Mutating a nanobody against a pentatricopeptide repeat protein

The starting design was a 120-residue nanobody set against a largely helical pentatricopeptide repeat-containing protein from flowering plants (Mesangiospermae). All structures and binding effects here are model predictions, and experiments might show otherwise.

Target: MGMKVLKYMVENGLPPLEECVNMLVLKMKDDRLPEACKLAEEMIDQGIKLNSATLTKLKQSLQKINKVEIHDHLLRKWKASMMKDK

Starting nanobody: QVQLQESGGGLVQAGGSLRLSCAASGSTSRIFLMGWYRQAPGKQRELVAHSLFTVYMTYADSVKGRFTISRDNAKNTVYLQMNSLKPEDTAVYYCNALRLGRDGTVLSYWGQGTQVTVSS

Backbone model:
């Protein structure tokens, strides 16, 4: 999904932002994995919902390059964000 | 509410450089997109660049390779480094920020604009 399309969709309320950015993480994980992880972390930090399925797919990509510690970091942050009230 | 304050505009000769800044203040949590638009006289406002968080940058084709957007989350500030300026870059440059409201709505904020004039 191109970034111009993402901005248009978000501004016009087509899919919710959270769906759009989860899809972007999933697209980026295949060829821009460090950036995908950074995006996921910033989503968590800002309270923008990162889906458990998205985090699982990131884990799989990180395992292939032997970088499990990055997933452990994201998982801890993600769990902390899920324990807060809505 | 979010307030956006632009700075860095001015008059520059073709081939020159300028750096625009836009500082966000107020309710700045959950700002997920910041960027720059421009409007030349008699034309519609057009996208120049935006940054999704600090991670994913998008540029208009007309500025690729010459302009660089960057974002400093600690200062809630976005920058536009403009190199190799051309007379057709002359416009008022507006900062834009998108914030996700707690109810899921997207809130859009605009600065007042800063004039960039590129002389030939």
């Amino acid at each position: 999904m191109g970034m111009k399309v993402l901005k248009y969709m978000v501004e016009n309320g087509l899919p919710p932002l959270e769906e759009c950015v989860n899809m972007l993480v999933l697209k980026m994980k295949d060829d821009r994995l460090p950036e995908a992880c950074k995006l996921a972390e910033e989503m968590i930090d800002q309270g923008i919902k990162l889906n458990s399925a998205t985090l699982t797919k990131l884990k799989q990509s990180l395992q292939k390059i032997n970088k499990v510690e990055i997933h452990d970091h994201l998982l801890r942050k993600w769990k902390a964000s899920m324990m807060k009230d809505k | 509410q979010v307030q956006l304050q632009e700075s860095g505009g001015g008059l520059v000769q073709a081939g020159g450089s300028l750096r625009l800044s836009c500082a966000a203040s107020g309710s700045t949590s959950r700002i997920f997109l910041m960027g720059w638009y421009r409007q030349a006289p008699g034309k519609q406002r057009e996208l120049v660049a935006h940054s999704l968080f600090t991670v994913y940058m998008t540029y208009a084709d007309s500025v690729k390779g010459r302009f660089t957007i960057s974002r400093d989350n600690a200062k809630n500030t976005v920058y536009l480094q403009m190199n190799s300026l051309k007379p057709e870059d002359t416009a008022v440059y507006y900062c834009n920020a998108l914030r996700l409201g707690r109810d899921g709505t997207v809130l859009s904020y605009w600065g007042q604009g800063t004039q960039v004039t590129v002389s030939s």

Residues are numbered sequentially along each chain, without an antibody numbering scheme. The nanobody's CDR2 lay across the target's helices, with F53 among target L39, E42, M43, Q46 and I48, and T54 hydrogen bonded to target E42. In CDR1, R30 formed hydrogen bonds with target Q46 and G47. The nanobody's F32, L100 and V106 covered a nonpolar patch around target V10 and L17, while its L33, Y37, H50 and L98 surrounded target K7. This design was the first running best.

1. The mutation S to K at position 29, in CDR1, left predicted binding about the same. Serine had only grazed target Q46. Lysine lay against it but also came near the like charge of target K84, so any gain may have been offset. The mutation was not kept.

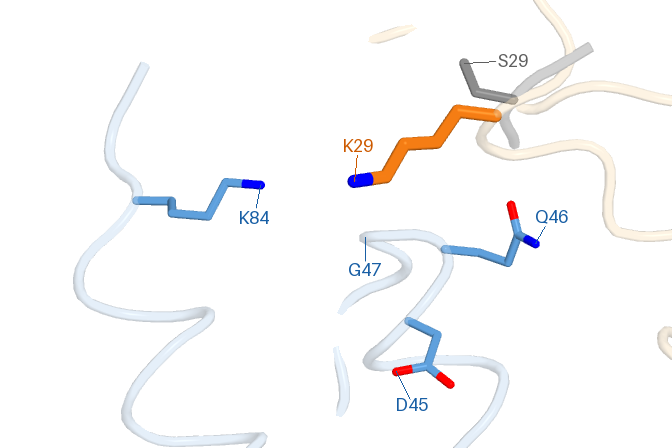
S to K at position 29 near target Q46 and K84, with the old side chain gray, the new one orange and target residues blue. In every panel, a dashed line is a polar contact in that particular model; the discussion ignores those that don't recur across predictions.

2. A variant combining S to D at position 29, R to V at position 30 and T to A at position 54 was predicted to bind far more weakly. No reliable pose emerged. Valine and alanine cannot form side-chain hydrogen bonds, which may have mattered at target G47 and E42, but the three mutations could not be judged separately.

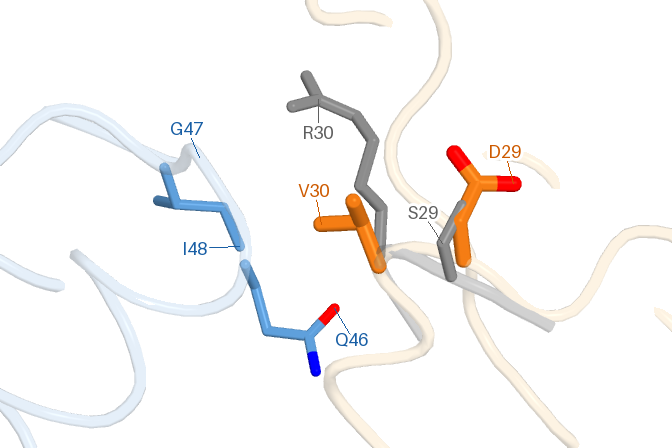
S to D at position 29 and R to V at position 30, laid onto the earlier pose beside target Q46, G47 and I48.

3. With R to K at position 30 alone, the predicted effect was negative. Lysine retained the backbone hydrogen bond to target Q46 but lost the bond to the backbone of target G47. The pose shifted, and nanobody Y37 lost its bond to target K7. Arginine's longer reach and guanidinium group apparently offered something that charge alone did not.

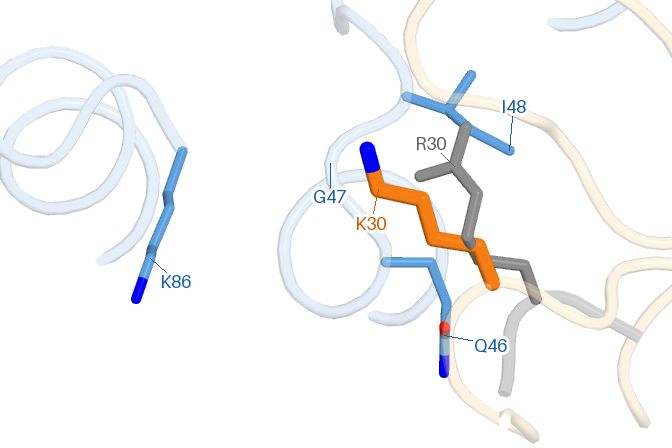
R to K at position 30, with target Q46, G47 and I48.

4. Together, F to L at position 32, F to H at position 53 and Y to L at position 56 had a strongly negative predicted effect. The complex could not be modelled with confidence. These CDR1 and CDR2 rings had covered largely nonpolar surface, including target V10, L39 and M3 respectively. Smaller or more polar replacements may have covered it poorly, though none was individually implicated.

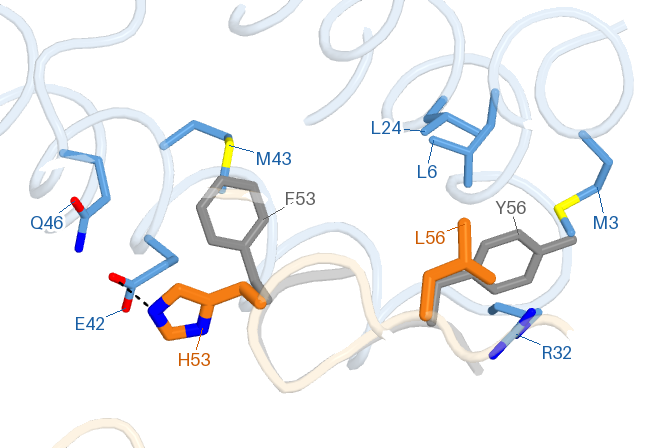
F to H at position 53 and Y to L at position 56, with target M3, L24, R32, E42 and M43.

5. The variant with V to Y at position 106, in CDR3, was predicted to bind more weakly. Valine had rested on target V10, whereas tyrosine met target P15 in a shifted pose. New contacts formed, but nanobody F32 left target L17, and nanobody Y37 and H50 lost their hydrogen bond and packing, respectively, with target K7. The ring was probably too large for the original arrangement.

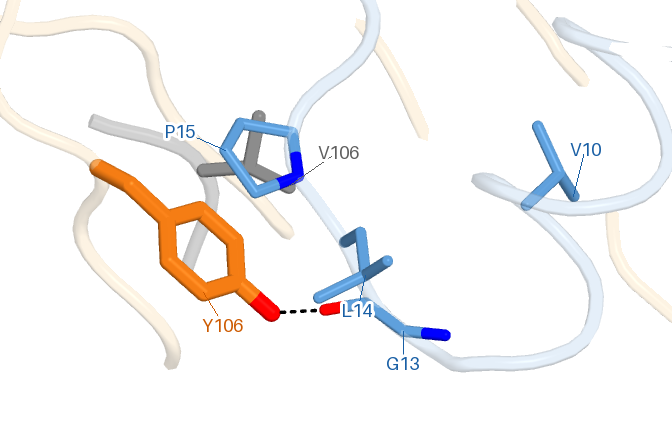
V to Y at position 106, with target V10, L14 and P15.

6. Predicted binding was much weaker after F to L at position 32, L to N at position 52 and T to S at position 58. There was no dependable pose to inspect. Phenylalanine had touched target V10 and L17, and both CDR2 residues had touched target M3. Each replacement offered less nonpolar surface, a plausible shared cause.

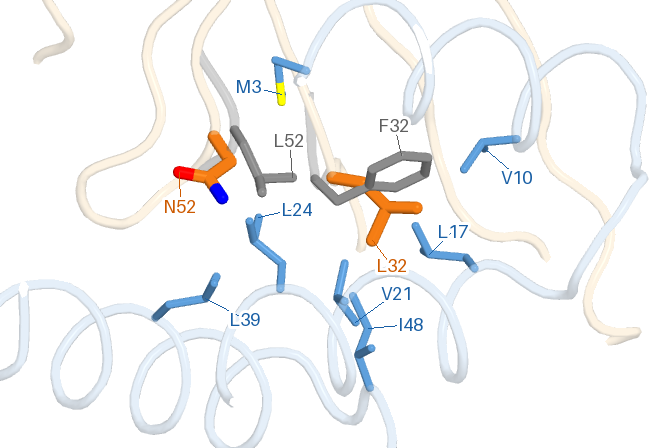
F to L at position 32 and L to N at position 52, laid onto the earlier pose near target M3, V10 and L17.

7. A variant carrying H to W at position 50, L to W at position 52 and N to E at position 96 was predicted to bind more tightly. In CDR2, W50 extended histidine's contact with target K7 to M3 and K4, while W52 extended leucine's contact with target M3 to L6 and K7. In CDR3, asparagine had hardly reached target K7, but glutamate formed a salt bridge with it, despite the like charge of target E11 nearby. Rings along the lysine's hydrocarbon stem and an acid at its tip suit its chemistry, although their separate contributions were unresolved. This variant became the running best.

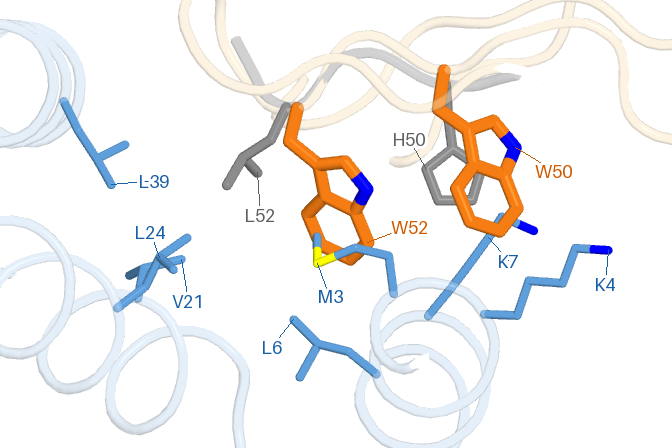
H to W at position 50 and L to W at position 52, with target M3, K4, L6 and K7.

8. For L to I at position 98, in CDR3, the predicted effect was strongly negative. Leucine had lain against target K7 and E11. Isoleucine made no lasting target contact, and nanobody V106 also lost touch with target E11. Since the two side chains are isomers, the position of the branch probably mattered.

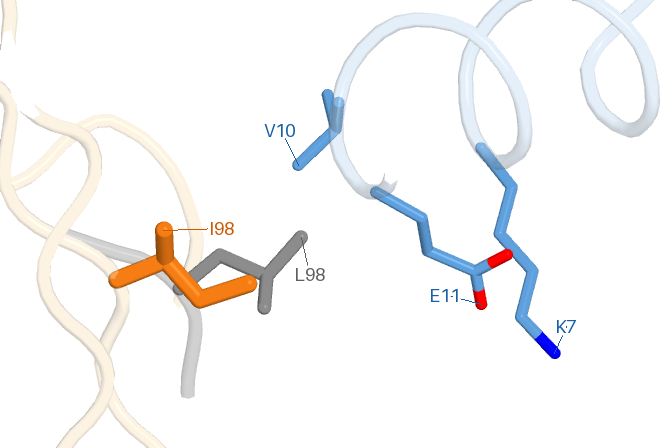
L to I at position 98, with target K7, V10 and E11.

9. Changing L to Y at position 33, in CDR1, gave a variant predicted to bind far more weakly. Leucine had been one of the residues enclosing target K7, and with tyrosine no trustworthy pose was found. The larger ring may not have fitted this crowded site.

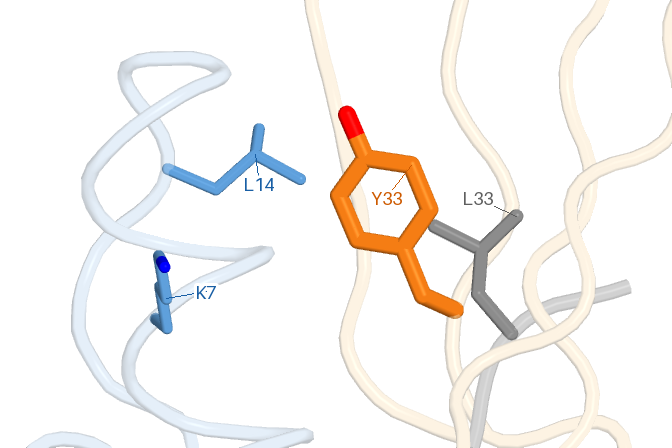
L to Y at position 33, with target K7 and L14.

10. The combination of L to I at position 33, W to H at position 50 and W to L at position 52 was predicted to bind more weakly. I33 made no persistent contact with the target, H50 no longer reached target K4, and L52 merely brushed target V21 and L24. Nanobody E96 thus did not sustain the predicted binding of the running best in this setting, though the mutation at position 33 obscured the tryptophans' share.

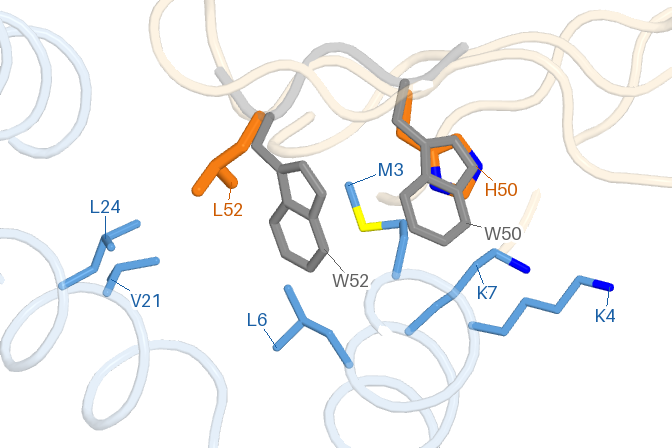
W to H at position 50 and W to L at position 52, with target M3, K7, V21 and L24.

11. The predicted effect of V to A at position 55, T to S at position 58 and E to D at position 96 was strongly negative. No convincing pose was obtained. Valine had lain against target K38 and L39, threonine had scarcely met target M3, and glutamate had paired with target K7. Shortening these side chains could have cost packing or the salt bridge, but the cause was not isolated.

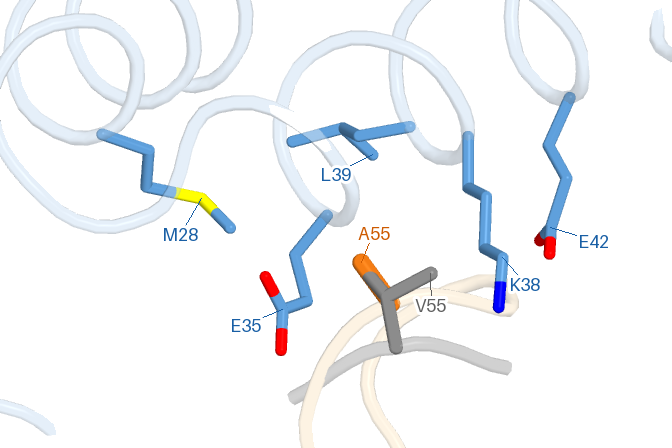
V to A at position 55, laid onto the earlier pose beside target E35, K38 and L39.

12. With Y to V at position 56, in CDR2, the nanobody was predicted to bind more tightly. Tyrosine had contacted target M3 and R32, whereas valine sat against target M3 and M28. Nanobody V55 exchanged a backbone hydrogen bond to target R32 for contact with target E35, and framework N73 gained a hydrogen bond to target E42. A compact nonpolar residue seemed to suit the methionines and let the loop settle. This variant became the running best.

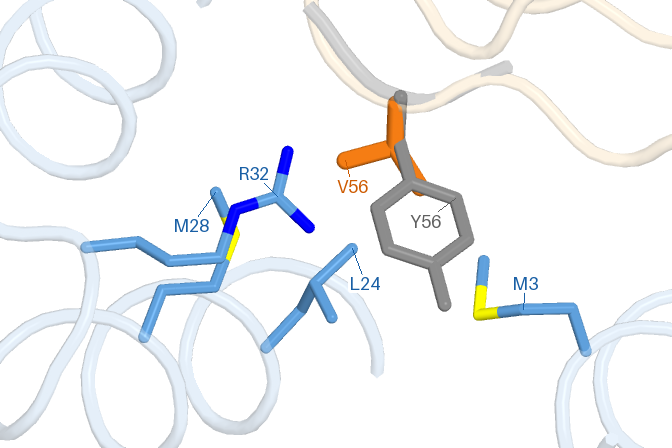
Y to V at position 56, with target M3, M28 and R32.

13. Restoring three starting residues, by W to H at position 50, W to L at position 52 and E to N at position 96, had a negative predicted effect. H50 and N96 made no stable target contact, and L52 retained only target L6. Nanobody L33 and L98 also lost hold of target K7. The reversal supported the value of the tryptophans and glutamate as a group, even with V56 present.

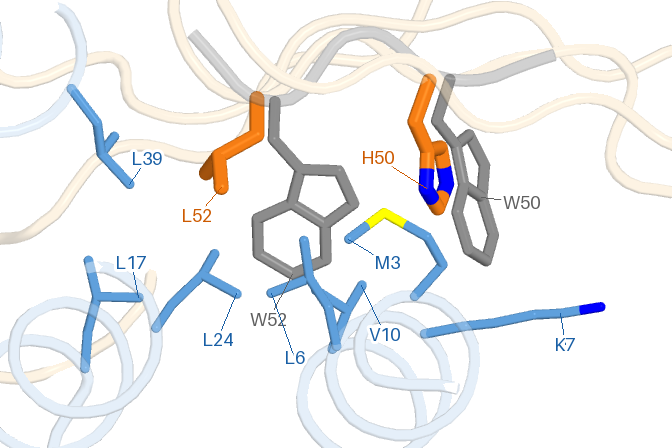
W to H at position 50 and W to L at position 52, with target M3, L6, K7 and V10.

14. The single mutation E to R at position 96 was predicted to make binding far weaker. The salt bridge to target K7 vanished, and arginine only skimmed target V10. The pose moved, taking nanobody F32 off target V10 and L17. Repulsion from target K7 was a likely cause, and the nearby target E11 provided no substitute pairing.

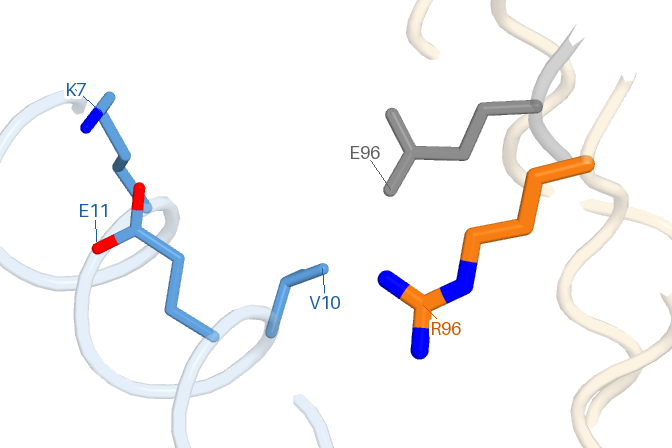
E to R at position 96, with target K7, V10 and E11.

15. A variant with T to R at position 54, L to G at position 100 and V to W at position 106 was predicted to bind much more weakly. Its pose remained uncertain. Threonine had hydrogen bonded to target E42, leucine had covered target L17 and E18, and valine had met target V10 and E11. Lost bonding, lost packing and added bulk were all possible explanations.

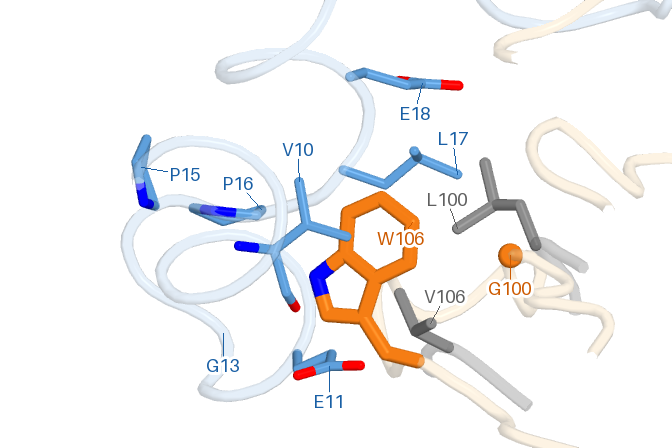
L to G at position 100 and V to W at position 106, with target V10, E11, L17 and E18.

16. The predicted effect of I to V at position 31, in CDR1, was roughly neutral. Both residues made only glancing contact with target Q46, so the missing carbon probably mattered little. The running best was retained.

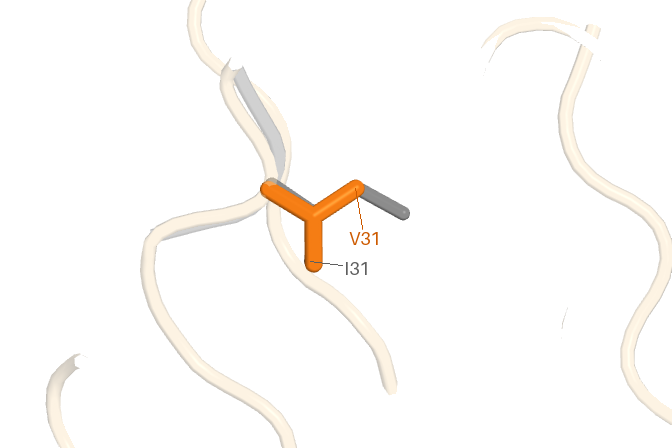
I to V at position 31, with no target residue close enough to be drawn.

17. Combining R to K at position 30, I to L at position 31 and T to I at position 54 gave a strongly negative predicted effect. K30 touched target G47 without hydrogen bonding to it, while L31 gained a backbone bond to target Q46. I54 kept the backbone bond to target E42 but lacked threonine's hydroxyl, and nanobody F53 lost contact with target M43. The missing side-chain hydrogen bonds offered a plausible joint explanation.

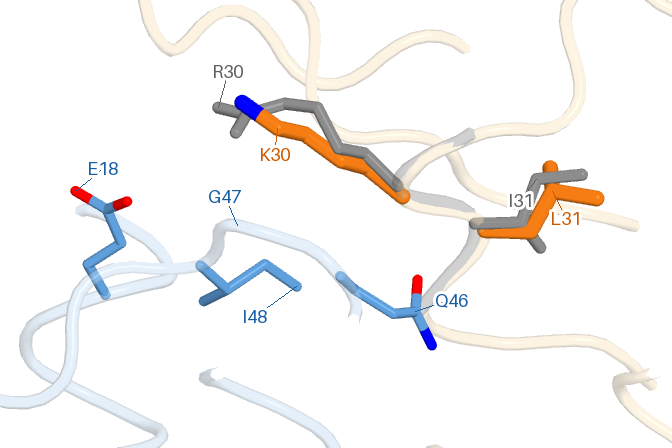
R to K at position 30 and I to L at position 31, with target Q46, G47 and I48.

The best design overall was variant 12, which carried W50, W52, V56 and E96. It had a confidently modelled interface and was predicted to bind far more tightly than the starting design.

Final nanobody: QVQLQESGGGLVQAGGSLRLSCAASGSTSRIFLMGWYRQAPGKQRELVAWSWFTVVMTYADSVKGRFTISRDNAKNTVYLQMNSLKPEDTAVYYCEALRLGRDGTVLSYWGQGTQVTVSS

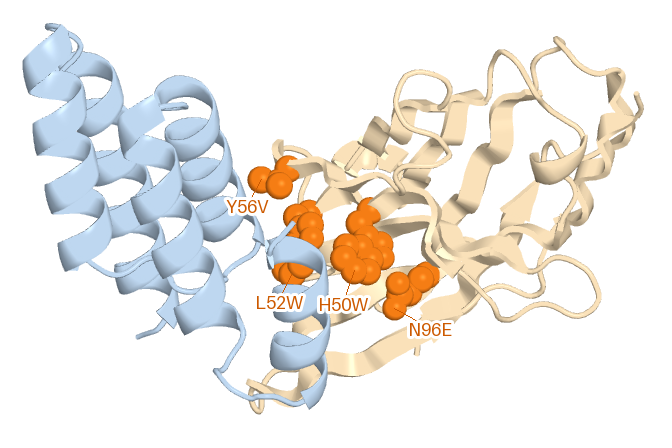
The final complex, with the target pale blue, the nanobody pale orange and the side chains that differ from the start as orange spheres.

For this target, the predictions favored enclosing its K7 with nanobody tryptophans at 50 and 52, leucines at 33 and 98, a hydrogen bond from Y37 and a glutamate at 96. They also favored a small nonpolar residue at 56, against target M3 and M28, and arginine at 30, reaching the backbone of target G47. Nanobody F32, F53, T54, V55 and L100 supplied further packing and hydrogen bonds, but were changed only in combinations, so the case for each was less direct. Positions 29 and 31 tolerated the single mutations tried. The predictions argued against a positive charge at 96, tyrosine at 33 or 106, and even the conservative substitutions of isoleucine at 98 and lysine at 30.